A nanobody and its variants against a bacterial four-helix bundle protein

We start with a nanobody that sits across two loops of a bacterial four-helix bundle protein and the helices beside them. The structures and binding effects that follow all come from computation rather than experiment.

The target sequence is: MNQQELEDRLIYFAADIVNFIEMLPATTAGKHFAGQLVRSGTSPALNYGEARGAESRKDFIHKNKVVLKELRESLIALKIIKIVKLIYGDQFLLNKLLKESDELVSIFVATLKSLGGK

The starting nanobody is: EVQLVESGGGVVQPGGSLRLSCAASGFTISDNYMYWYRQAAGIERELIARISTSGDTAYVDSVKGRFTISRDNSENTMYLQMNSLRAEDTGLYYCAKLRRDSGGRVTAFIWGQGTLVTVSS

Residues are numbered sequentially along each chain, not by an antibody scheme. On one side, nanobody Y35 and R50 meet target D90, with R50 forming a salt bridge, while nanobody L47, R50, A58 and V60 surround target F92. In the middle, nanobody Y33 and V106 touch target M23, and L98, V106 and F109 of the CDR3 loop lean on target Y88. On the other side, nanobody R100 hydrogen-bonds to the backbone of target E22, and nanobody R105 lies against target A26 and K31.

Every mutation is in the nanobody. Each design is built on and compared with the best one so far, which we call the reference.

We begin with Y35M, which is predicted to destabilize the complex greatly. The tyrosine rests on target D90, and with methionine the nanobody cannot be placed reliably. A flexible side chain may be a poor substitute for the rigid, polar-tipped ring.

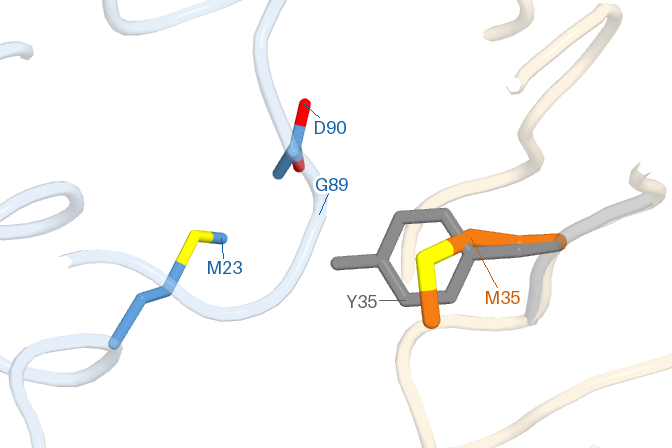
Y35M is laid onto the reference pose, with the old side chain gray, the new one orange, and target M23, G89 and D90 blue. Each close-up shows one of several predicted models, with close polar atoms joined by dashes; the discussion ignores those that don't recur across predictions.

Next, A108G is predicted to stabilize the complex, and it becomes part of the reference. The CDR3 alanine only grazes target Y88 and glycine makes no lasting contact, so its contacts do not explain the gain. Perhaps glycine lets the loop settle more comfortably.

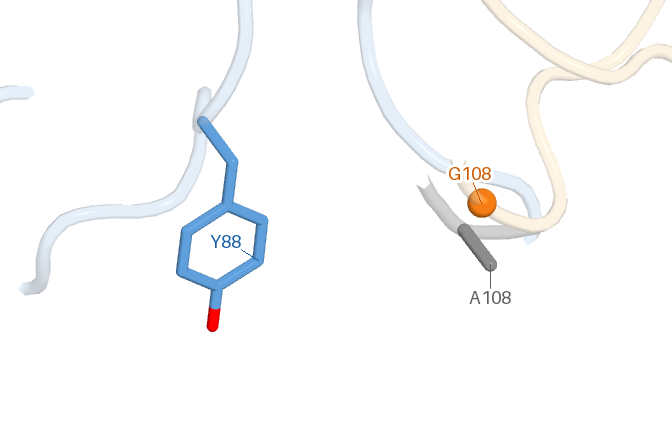
A108G is shown beside target Y88.

R50N+V106M is predicted to destabilize the complex severely, leaving its arrangement uncertain. Asparagine cannot keep the arginine's salt bridge to target D90, and methionine is longer than the valine lying on target M23. Either change could be responsible.

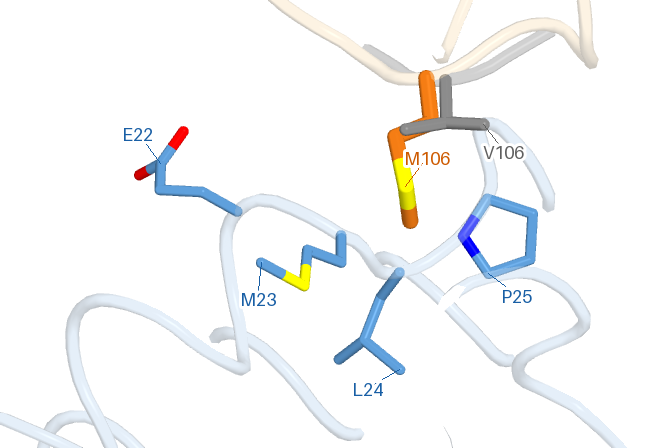
V106M is overlaid on the reference pose near target E22, M23, L24 and P25.

Y35K+T107K is predicted to destabilize the complex sharply, and no dependable pose emerges. In the reference, nanobody Y35 covers target G89 and D90, while T107 has no persistent partner. Lysine might seem a match for aspartate, but here charge apparently does not make up for the ring.

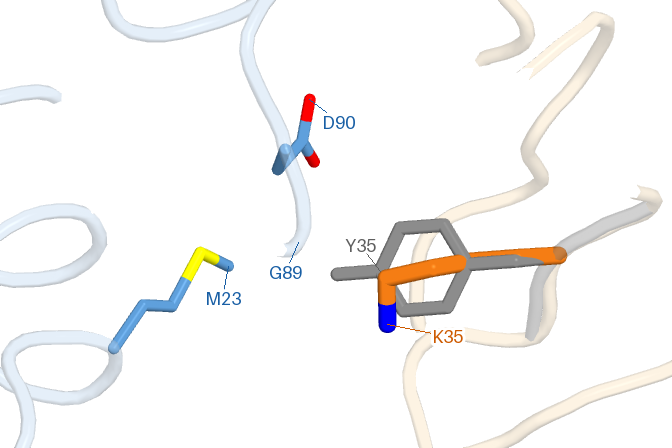
Y35K is placed on the reference pose by target M23, G89 and D90.

With G104R+V106R, the prediction is strong destabilization. Nanobody G104 has no regular contact, but V106 touches target M23 and pairs its backbone with target A26. The arginines give no clear binding mode, possibly because they crowd the loop and add positive charge near target K31.

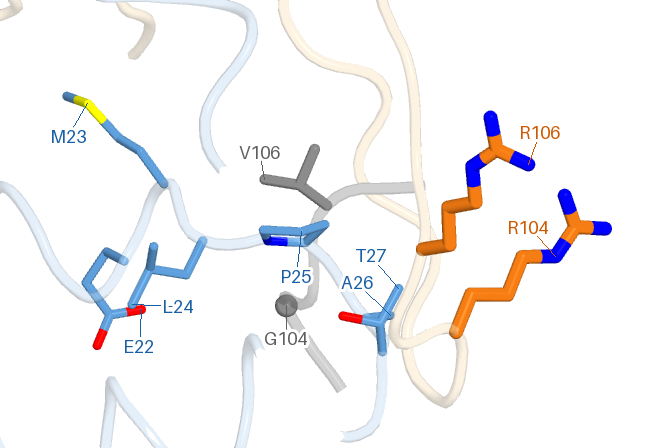
G104R+V106R is superimposed on the reference pose along target E22 to T27.

R105W+F109H is predicted to stabilize the complex greatly, and both mutations carry forward. The arginine touches target A26 and K31, holding like charges close together. Tryptophan keeps those partners, removes the repulsion and also reaches target L24, P25 and A34, while nanobody V106 gains a backbone hydrogen bond with target L24. At position 109, histidine keeps target Y88 but gives up G89. The broad indole ring is a plausible source of the gain, though neither mutation is tested alone.

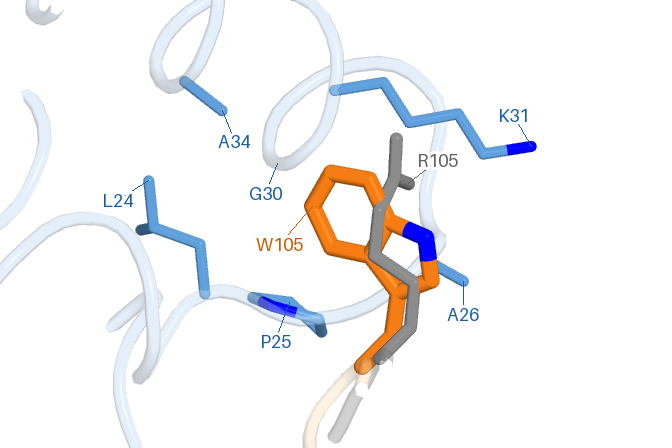
R105W is shown among target L24, P25, A26, G30, K31 and A34.

W105V+G108N is predicted to destabilize the complex heavily, with no trustworthy placement. Valine is probably too small to span the tryptophan's patch on the target, and asparagine adds bulk where glycine just brushes target Y88.

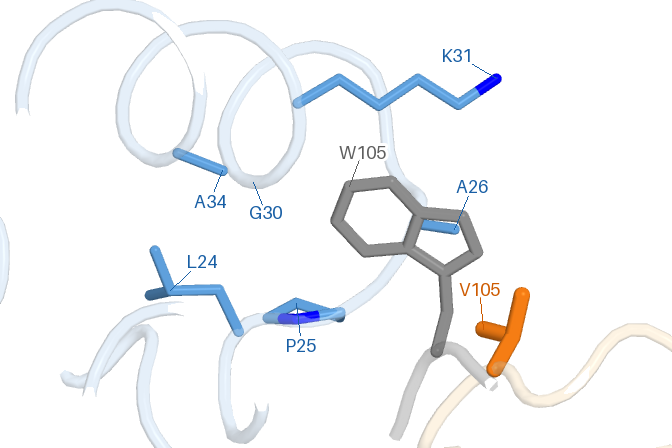
W105V appears with target L24, P25, A26, K31 and A34.

For Y35G+W105V, we see a large predicted destabilization. The rings that meet target D90 and the patch around target P25 are both gone, which may be why the nanobody finds no definite seat.

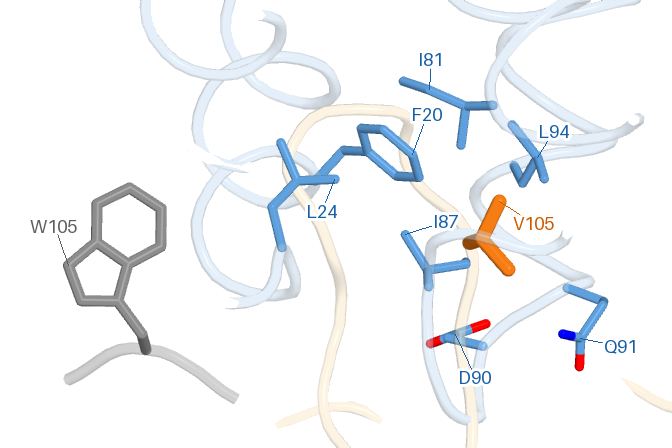
W105V is laid onto the reference pose, with target F20, L24, I87 and D90 among the residues drawn.

W105D+G108E is predicted to destabilize the complex greatly, and the pose is unresolved. Aspartate could in principle attract target K31, but it lacks the tryptophan's wide nonpolar face. Glutamate meanwhile brings charge to the glycine's place near target Y88.

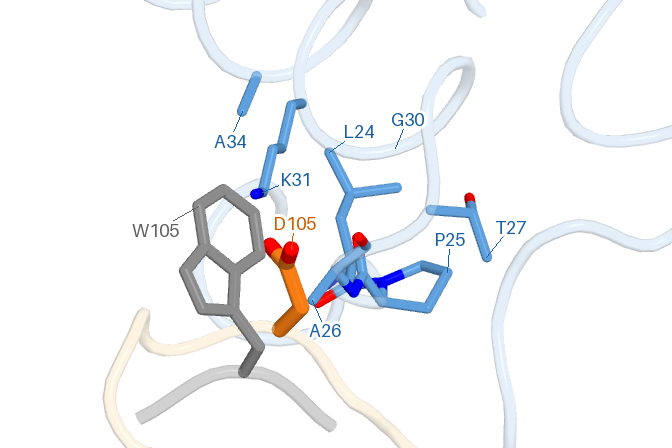
W105D is overlaid on the reference pose near target L24, P25, A26, K31 and A34.

T107S+H109M is predicted to stabilize the complex, and this design becomes the reference. Serine, like threonine, only skims target Y88. Methionine keeps the histidine's contact with target Y88 and extends to G89. A flexible nonpolar chain may fit this loop better, but we cannot separate the two effects.

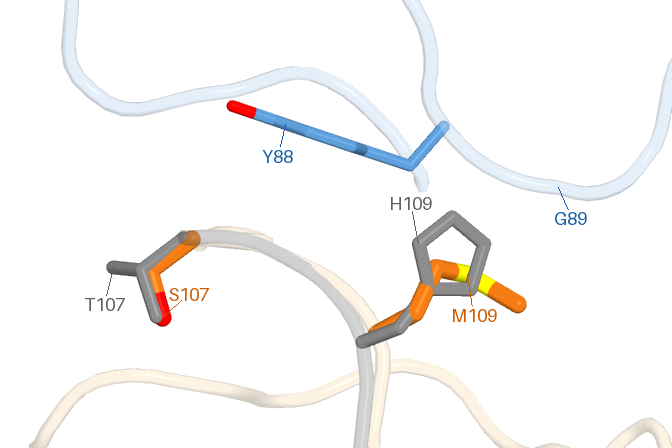
T107S+H109M is shown with target Y88 and G89.

Now W105R+V106R, which is predicted to destabilize the complex severely. Charged chains replace the tryptophan beside target K31 and the valine against target M23 and Y88. No reliable arrangement results, plausibly through repulsion and lost packing.

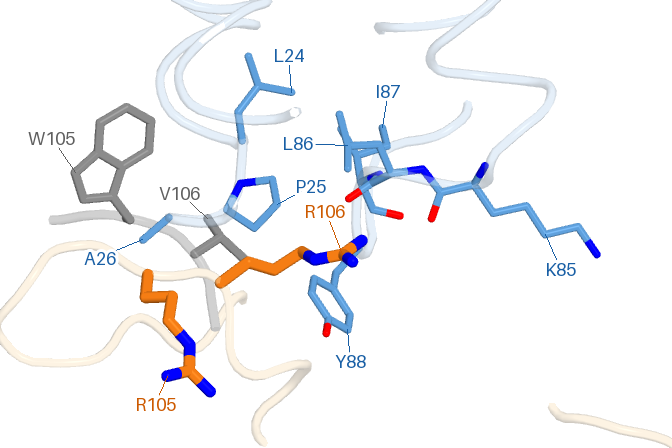
W105R+V106R is set on the reference pose with target L24 to A26 and K85 to Y88.

G108E alone is predicted to destabilize the complex. Glutamate, like glycine, hardly reaches target Y88. Nanobody S107 gains a backbone hydrogen bond to that residue, but nanobody Y35 loses target G89 and nanobody L98 loses target M23. This suggests that a side chain here disturbs the surrounding fit.

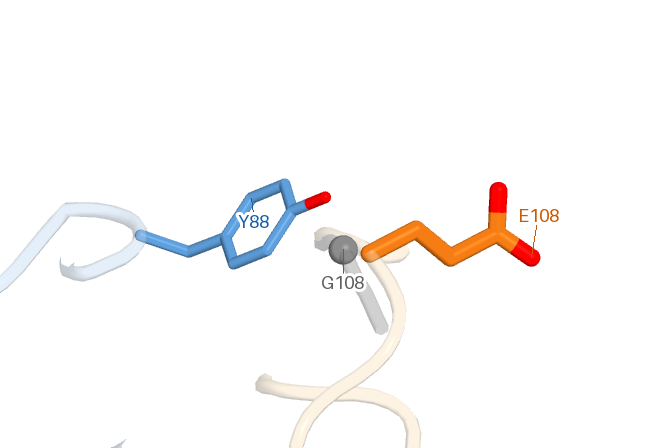
G108E appears next to target Y88.

Y35K+Y59F is predicted to destabilize the complex strongly, leaving the binding mode in doubt. Nanobody Y59 only glances off target F92, whereas nanobody Y35 now lies on target G89 and D90 and hydrogen-bonds to the latter. Given Y35M, losing that tyrosine is the likelier cause.

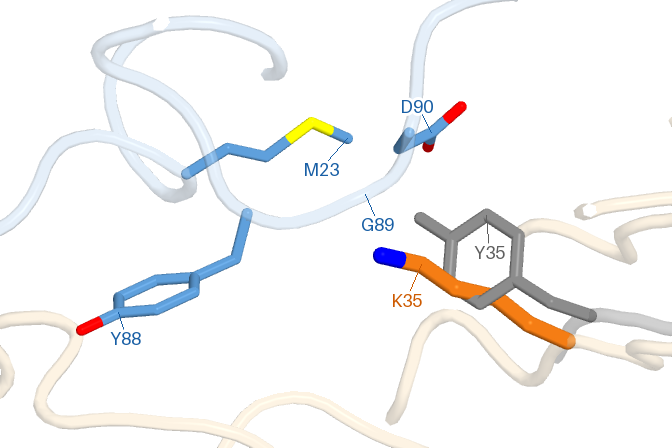
Y35K is shown with target M23, Y88, G89 and D90.

Y35M+V106I brings a large predicted destabilization and no settled pose. Methionine cannot supply the tyrosine's hydrogen bond to target D90, and isoleucine enlarges the valine against target M23 and Y88. Since Y35M fares badly alone, we learn little about isoleucine.

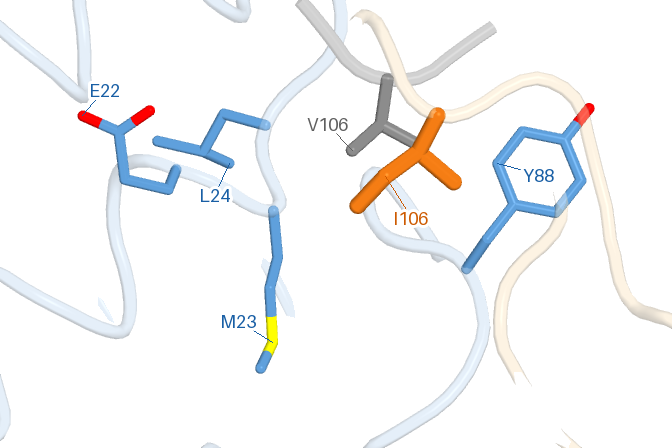
V106I is shown near target E22, M23, L24 and Y88.

W105R+V106L is predicted to destabilize the complex greatly. Of the tryptophan's patch, arginine retains only target A26. Leucine keeps target M23 and Y88 and adds L24 and P25, yet the backbone hydrogen bond to L24 disappears, and nanobody L98 leaves target M23. The extra packing seems not to offset these losses.

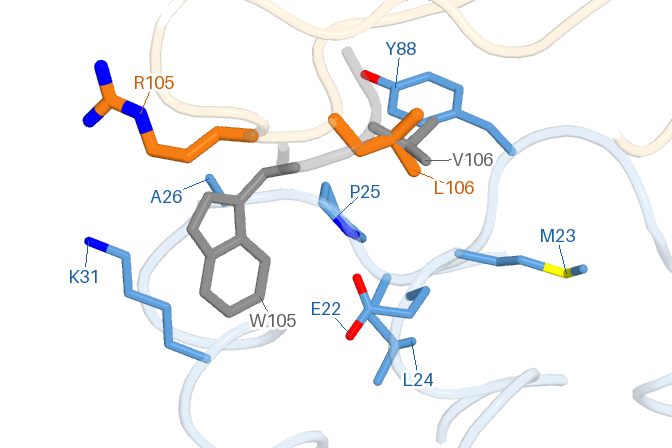
W105R+V106L appears with target E22 to A26, K31 and Y88.

Y35R+R100S is predicted to destabilize the complex sharply, and the nanobody's position becomes unclear. It removes the side chains that hydrogen-bond to target D90 and the backbone of target E22. Serine is probably too short for the latter, and arginine may fit poorly in the tyrosine's place.

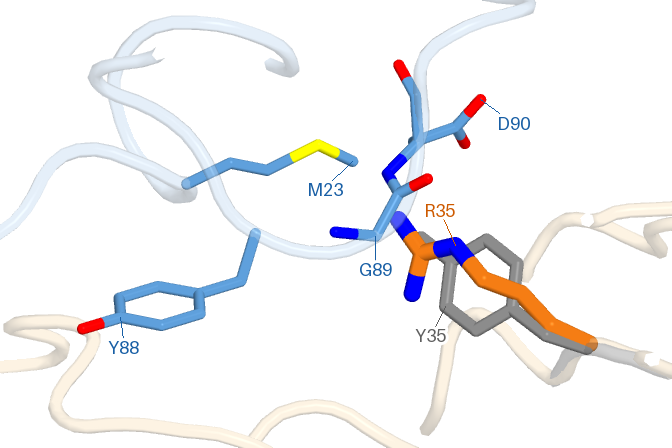
Y35R is superimposed on the reference pose by target M23, Y88, G89 and D90.

V106I+G108V is predicted to destabilize the complex heavily, with no convincing pose. Both positions lie near target Y88, the valine firmly and the glycine only lightly in contact. The loop may have little room for added bulk.

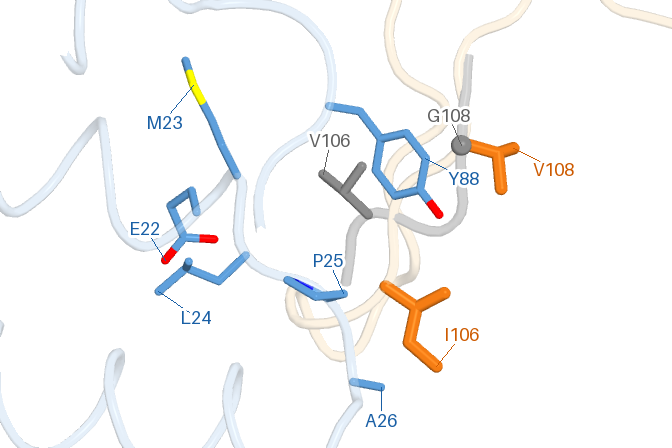
V106I+G108V is laid onto the reference pose beside target E22 to A26 and Y88.

The best design of the series is therefore R105W+T107S+A108G+F109M, written relative to the start. Its interface is modelled with confidence, and its complex is predicted to be far more stable than the starting one.

Its sequence is: EVQLVESGGGVVQPGGSLRLSCAASGFTISDNYMYWYRQAAGIERELIARISTSGDTAYVDSVKGRFTISRDNSENTMYLQMNSLRAEDTGLYYCAKLRRDSGGWVSGMIWGQGTLVTVSS

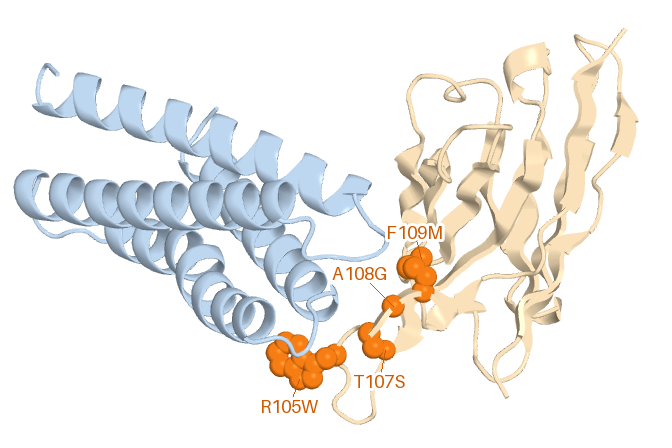
The whole final complex shows the target in pale blue and the nanobody in pale orange, with side chains that differ from the start as orange spheres.

So what does this target want? The predictions favor a large, uncharged aromatic at nanobody position 105, spread over target L24, P25, A26, K31 and A34, and a tyrosine at 35 that covers target G89 and hydrogen-bonds to D90. The favored CDR3 has a compact valine at 106 against target M23 and Y88, glycine at 108, and serine at 107 together with methionine at 109. The best design also keeps nanobody R50 paired with target D90, nanobody R100 on the backbone of target E22, and the nonpolar rim around target F92, though none of these is tested singly.

The predictions disfavor replacing nanobody Y35, putting a small or charged residue at 105, and adding a side chain at 108. Designs that enlarge 106 also fare poorly, although always alongside another mutation.